User: The target is the CRISPR-associated endoribonuclease Cas2 from Rhodococcus: MTYAIAMYDIASNRRRARVSDLLLDFGPRVQQSVFELDVTHDRDLETLRSNIANLIDLSEDQVRLYQLPPATRPIILGSHTLQERIPYLIL
The starting minibinder is: SSGPATRRERLDFFLRLHDEAQRLIAELEARAAALGETGEESRRRRIRERREIRDVLERKFLAFLAANS

Predicted structure:
Amino acid sequence: MTYAIAMYDIASNRRRARVSDLLLDFGPRVQQSVFELDVTHDRDLETLRSNIANLIDLSEDQVRLYQLPPATRPIILGSHTLQERIPYLIL
Amino acid sequence: SSGPATRRERLDFFLRLHDEAQRLIAELEARAAALGETGEESRRRRIRERREIRDVLERKFLAFLAANS
């Protein structure tokens, strides 16, 4: 089970609502445009990333996903780009 | 605490950075509105500026995580 934070900047009200609805399945909104997410083996971060990518306009929208490590210290290979990248690797 | 940052401490720190970033973004948007900036060039510039502010937020957050892991 993995913990993550999502932050987004989405220009369209319709796209923003659809992204927000998707994120509500993973956890609560904790600020305007920020969600606290519980990610499980059945609903992993890659699946979430793919679903978000299908909902947004990459030319004007951005979503950043920060997977927070468990008590162990993973190797982090960080970029904030949503195009097929995860911010860090868990070992 | 003397150990690694807790889940709550990580979230609280992120939210403080997010609040500051949102204030800076609001100031930039208000300035653009006051100057009557319109059009595609202005829109692309504002998108870029917001991303730059969020890049700063991200760098500070990742530095916090590295220092408190």
Where is the site?

Expert: Two binder helices lie across the target's strands and nearby loops. The target offers a hydrophobic patch of Ile5, Met7, Val34, Tyr66 and Leu68, bordered by charged residues including Asp9, Glu36, Glu60 and Arg64. All structures and changes in binding here are computed predictions, unconfirmed by measurement.

User: What do E49A and R54A do to the binder?

Expert: It ranks far higher, and both mutations enter the baseline. Position 49 has no steady contact either way. Ala54 gives up arginine's salt bridge to target Asp9 and only grazes target Met7. Binder Arg51 now pairs with Asp9, and binder His18 hydrogen-bonds to target Gln31. Removing a long side chain may relieve crowding, though neither mutation is tested alone.

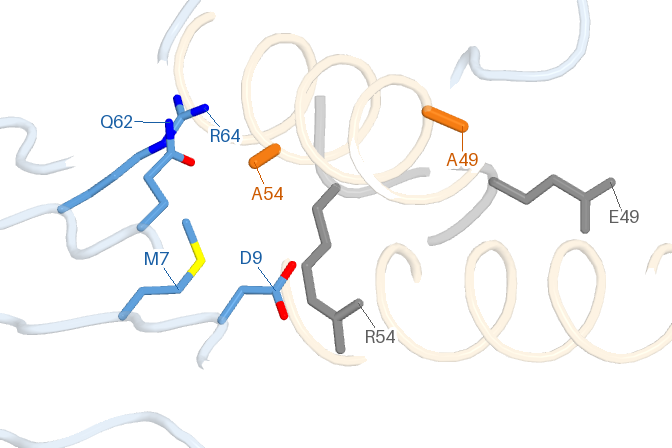
R54A and E49A with target Met7, Asp9, Gln62 and Arg64; old side chains are gray, new ones orange and target residues blue. In every panel, a dashed line is a polar contact in that particular model; only those that persist from model to model count as bonds in the text.

User: Next, F61L with L62W?

Expert: This ranks far lower, with no reliable binding pose. In the baseline, Phe61 covers target Ile5, Tyr66 and Leu68, while Leu62 meets target Pro74. Shrinking one and enlarging its neighbor may spoil that fit.

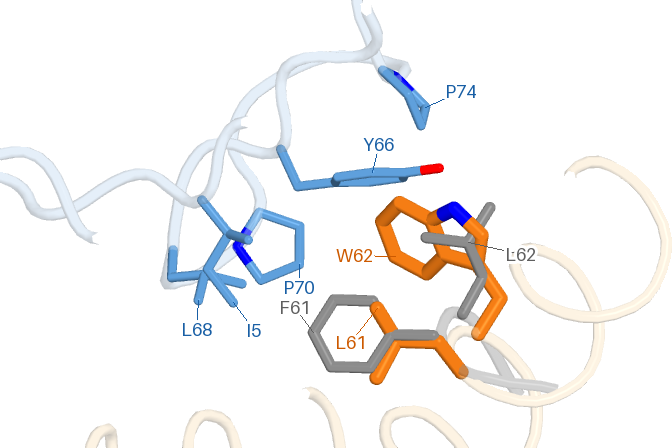
F61L and L62W overlaid on the earlier pose, with target Tyr66, Leu68 and Pro74.

User: And R10T, G39S and F64W?

Expert: The design ranks higher and becomes the baseline. Thr10 touches target Leu68 as arginine did, and positions 39 and 64 make no steady contact before or after. Binder Leu15 gains target Val30, but the contacts don't reveal which mutation helps.

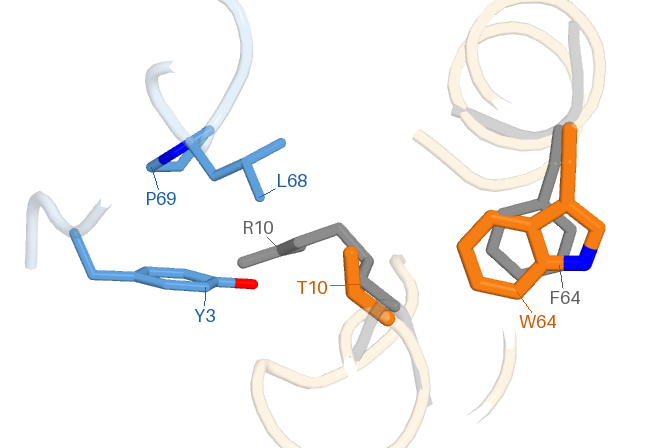
R10T and F64W with target Tyr3, Leu68 and Pro69.

User: What about R50Y, L57V and F61N?

Expert: They rank far lower, and no placement is dependable. Tyrosine cannot reproduce Arg50's salt bridge to target Asp9, valine has less reach than Leu57 toward target Met7, and polar asparagine replaces the ring against target Tyr66 and Leu68. Any of these could contribute.

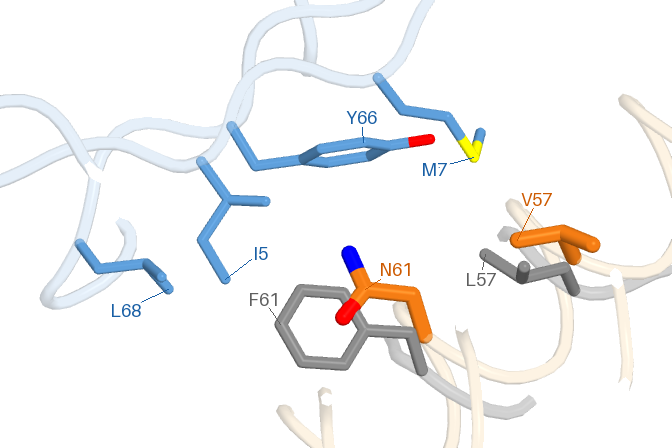
F61N and L57V overlaid on the earlier pose, with target Met7, Tyr66 and Leu68.

User: How do D55F and E58M fare?

Expert: Far lower in the ranking. Both original acids form salt bridges with target Arg64, and Glu58 also hydrogen-bonds to target Tyr66. Phe55 just brushes Arg64, Met58 keeps only nonpolar contacts, and the binder shifts. Leaving Arg64 without either partner is a plausible cause.

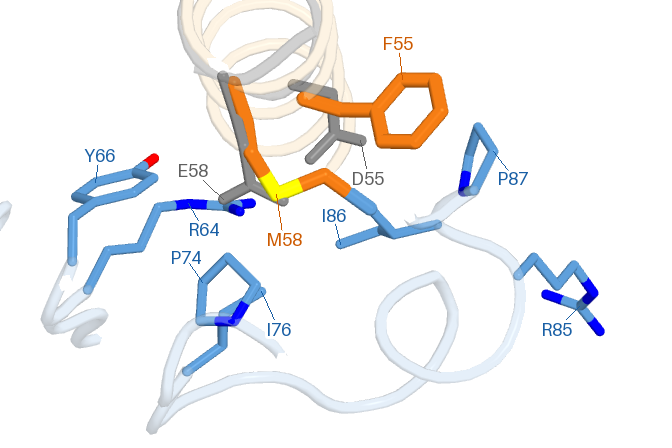
E58M and D55F with target Arg64, Tyr66 and Pro74.

User: Suppose the mutations are A54E and E58G.

Expert: The pair ranks lower. Glu54 reaches target Met7 but brings its negative charge close to target Asp9, probably an unfavorable pairing. Gly58 loses the bonds to target Arg64 and Tyr66, and glycine also tends to destabilize helices.

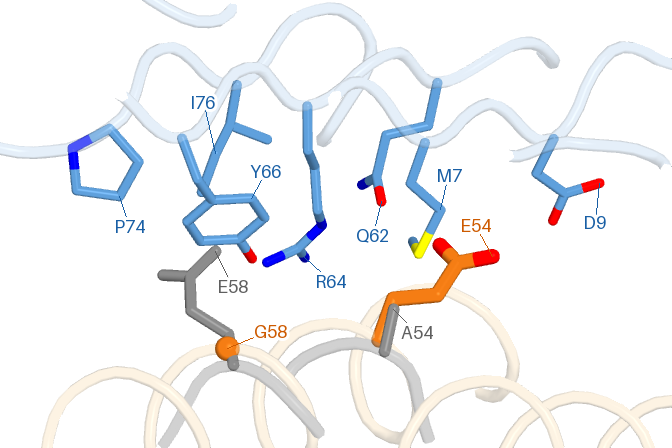
A54E and E58G with target Met7, Asp9, Arg64 and Tyr66.

User: What happens with R43I and D55K?

Expert: The variant ranks far lower, and its pose is uncertain. Isoleucine removes the charge that pairs with target Glu60, while lysine puts a positive charge where Asp55 faces target Arg64. Both plausibly upset the charge match.

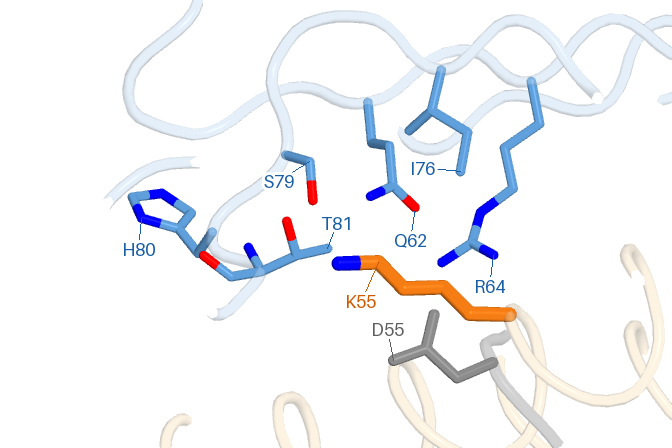
D55K overlaid on the earlier pose, with target Gln62, Arg64 and His80.

User: R7Y together with L65E?

Expert: That round ranks lower. Tyr7 still touches target Tyr3, but trades salt bridges to target Glu36 and Asp38 for a hydrogen bond to Glu36. Glu65 keeps target Pro70 and loses Leu68, a greasy neighbor that probably suits leucine better.

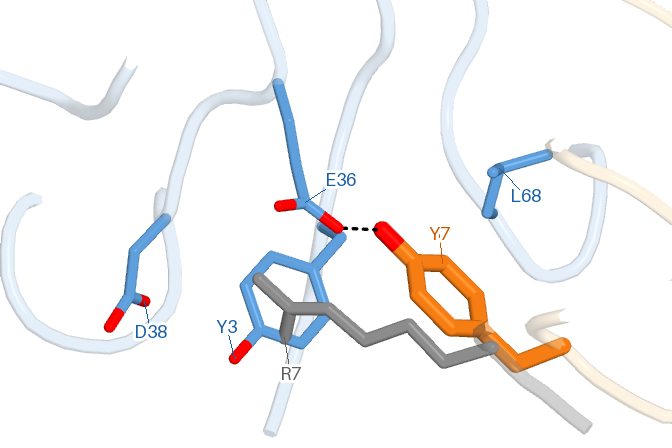
R7Y with target Tyr3, Glu36, Asp38 and Leu68.

User: And R43M, L62Q and L65T?

Expert: These rank far lower, without a trustworthy pose. Methionine cannot form Arg43's salt bridge to target Glu60. The leucines resting against target Leu68, Pro70 and Pro74 both turn polar, which likely suits that nonpolar surface poorly.

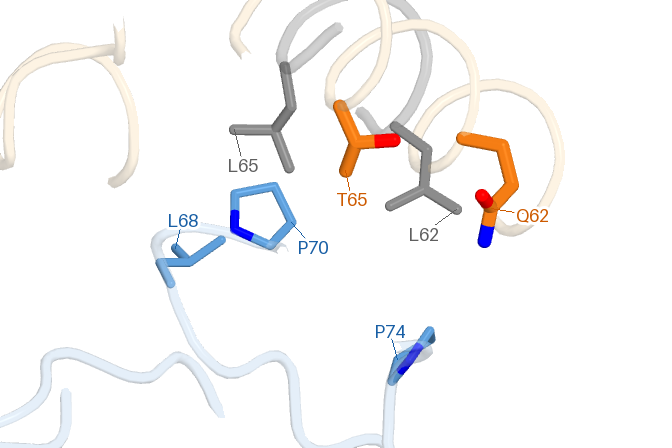
L65T and L62Q overlaid on the earlier pose, with target Leu68, Pro70 and Pro74.

User: Where do L57A and L65G land?

Expert: They rank far lower. Ala57 no longer reaches target Met7, and Gly65 loses target Leu68 and Pro70, merely skimming Ala71. The binder moves, suggesting that the leucines' bulk helps seat its second helix.

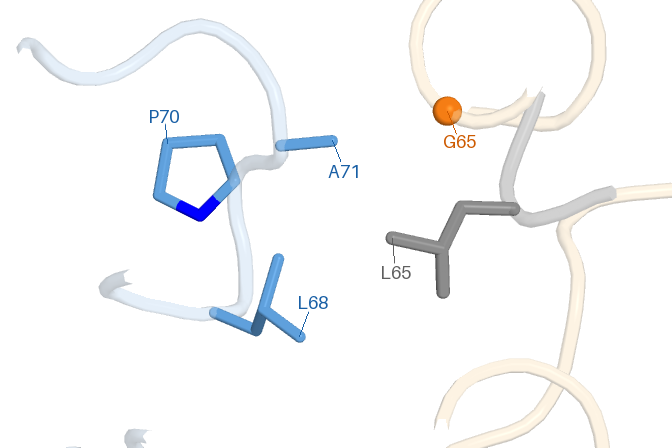
L65G with target Leu68, Pro70 and Ala71.

User: How about R7K, D55W and L62Y?

Expert: The design ranks about level, so the baseline stays. Lys7 keeps the salt bridge to target Glu36, though not Asp38. Trp55 leaves target Arg64 for Glu84, while binder Glu58 still pairs with Arg64. Tyr62 extends beyond target Pro74 to Tyr66 and Pro70. Gains may offset losses, but Asp55 is evidently replaceable in this combination.

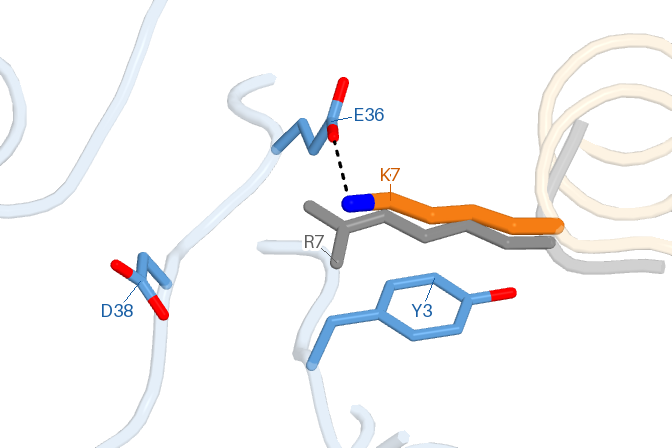
R7K with target Tyr3, Glu36 and Asp38.

User: What comes of L11N, R44N and L62F?

Expert: The result ranks far lower, with no convincing pose. Asn11 is polar where leucine meets target Ile5 and Val30, and Asn44 may be too short for arginine's hydrogen bond to the target's Ser59 backbone. Phe62 replaces the leucine beside target Pro74, but since tyrosine is tolerated there, I suspect the other mutations more.

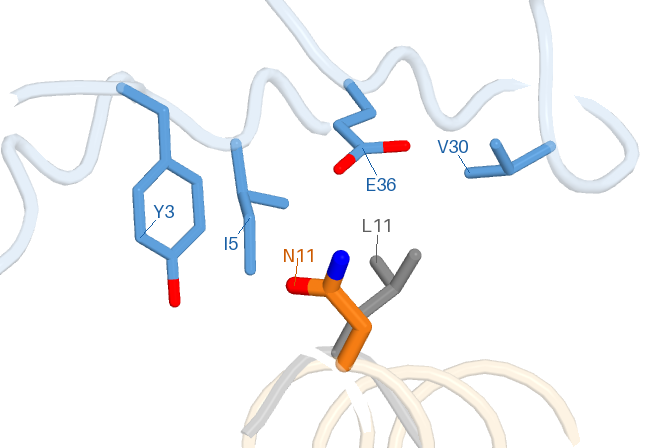
L11N overlaid on the earlier pose, with target Ile5 and Val30.

User: Next, I47M, D55Y and F61M?

Expert: Together they rank far lower. Met47 preserves the contact with target Glu60. Tyr55 swaps the salt bridge to target Arg64 for contacts with Leu82 and Arg85. Met61 keeps target Tyr66 and gains Met7 but loses Leu68, and the first helix loses contacts too. A flexible chain may substitute poorly for Phe61's ring.

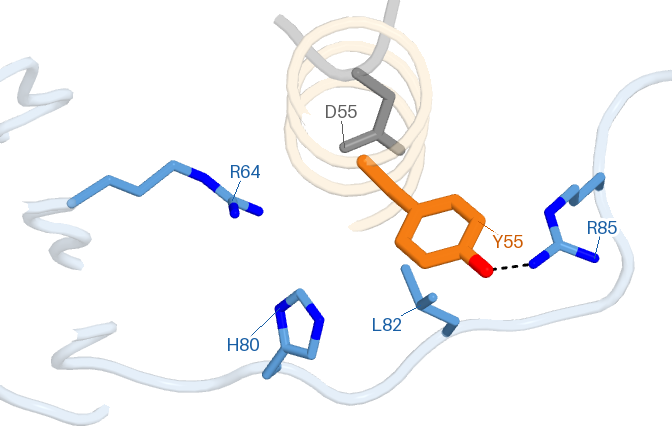
D55Y with target Arg64, Leu82 and Arg85.

User: And T10R, A54L and L57G?

Expert: This combination ranks lower. Arg10 only grazes target Leu68. Leu54 settles against target Met7 and Gln62, while Gly57 loses Met7. The pose shifts and binder His18 loses its hydrogen bond to target Gln31, so bulk at 54 apparently doesn't make up for the other changes.

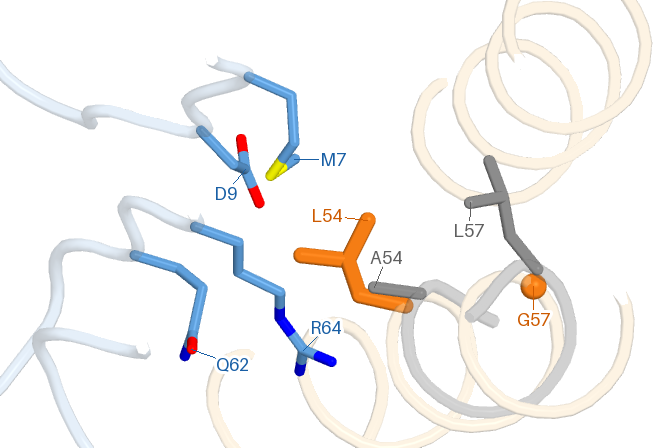
A54L and L57G with target Met7, Asp9 and Gln62.

User: What do T10S and F14L give?

Expert: A design that ranks lower. Ser10 hardly reaches target Leu68. Leu14 retains target Ile5 and Met7 but loses the ring's contacts with Val34 and Tyr66, and binder Arg7 loses its salt bridges. The smaller side chains probably cover the patch less well.

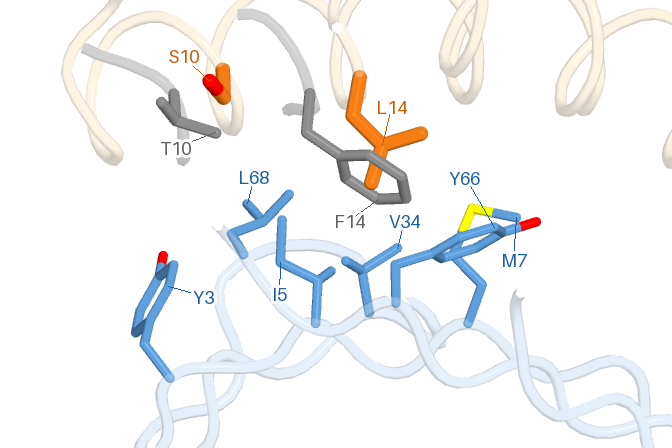
F14L and T10S with target Ile5, Met7, Val34, Tyr66 and Leu68.

User: And H18P with D55L?

Expert: They rank far lower, leaving the pose unresolved. His18 touches target Met7 and Val34 and hydrogen-bonds to Gln31; proline cannot make that bond and tends to break helices. Leu55 also removes a charge partner for target Arg64.

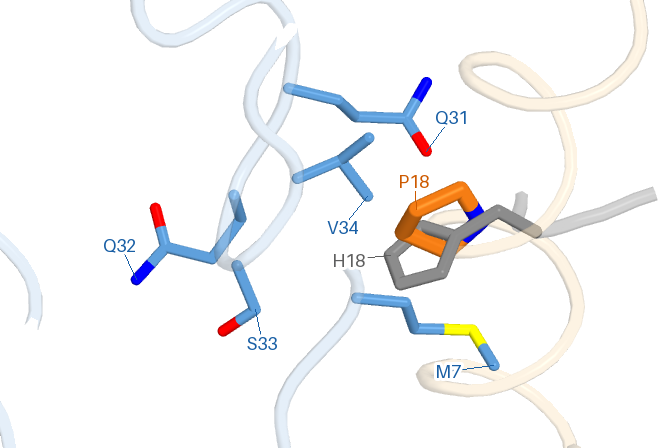
H18P overlaid on the earlier pose, with target Met7, Gln31 and Val34.

User: Which design is best overall?

Expert: The one carrying R10T, G39S, E49A, R54A and F64W, which ranks far higher than the start and has a confidently predicted interface: SSGPATRRETLDFFLRLHDEAQRLIAELEARAAALGETSEESRRRRIRARREIADVLERKFLAWLAANS

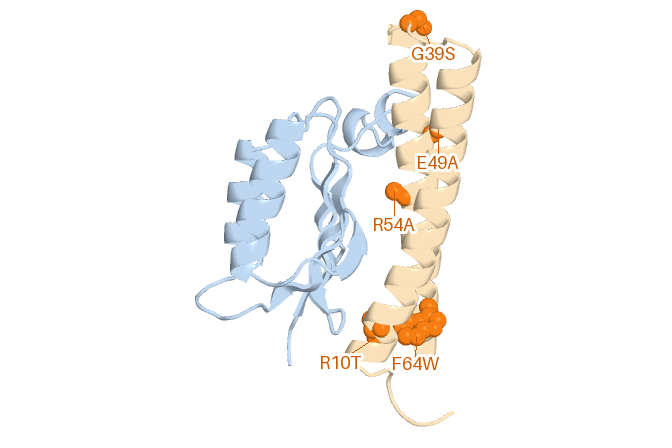
The final complex, with the target pale blue, the binder pale orange and side chains changed from the start as orange spheres.

User: So what does this target want from a binder?

Expert: The predictions favor a hydrophobic center with matched charges around it, though every round combines mutations, so individual roles are inferred. Binder Phe14 and Phe61 supply rings for the target patch around Tyr66. Binder Leu11, Leu15, Leu57 and Leu65 add nonpolar bulk against target Ile5, Val34, Met7 and Leu68, respectively, and binder His18 bonds to target Gln31.

At the rim, they favor a positive side chain at binder position 7 for target Glu36, at 43 for Glu60, and at 50 and 51 for Asp9. Binder Glu58 serves target Arg64 and Tyr66, supported by Asp55. The best design has a small alanine at 54 and threonine at 10.

They disfavor shrinking the central side chains or making them polar, placing like charges beside target Asp9 or Arg64, leaving Arg64 without an acid, and putting glycine or proline in the contacting helices.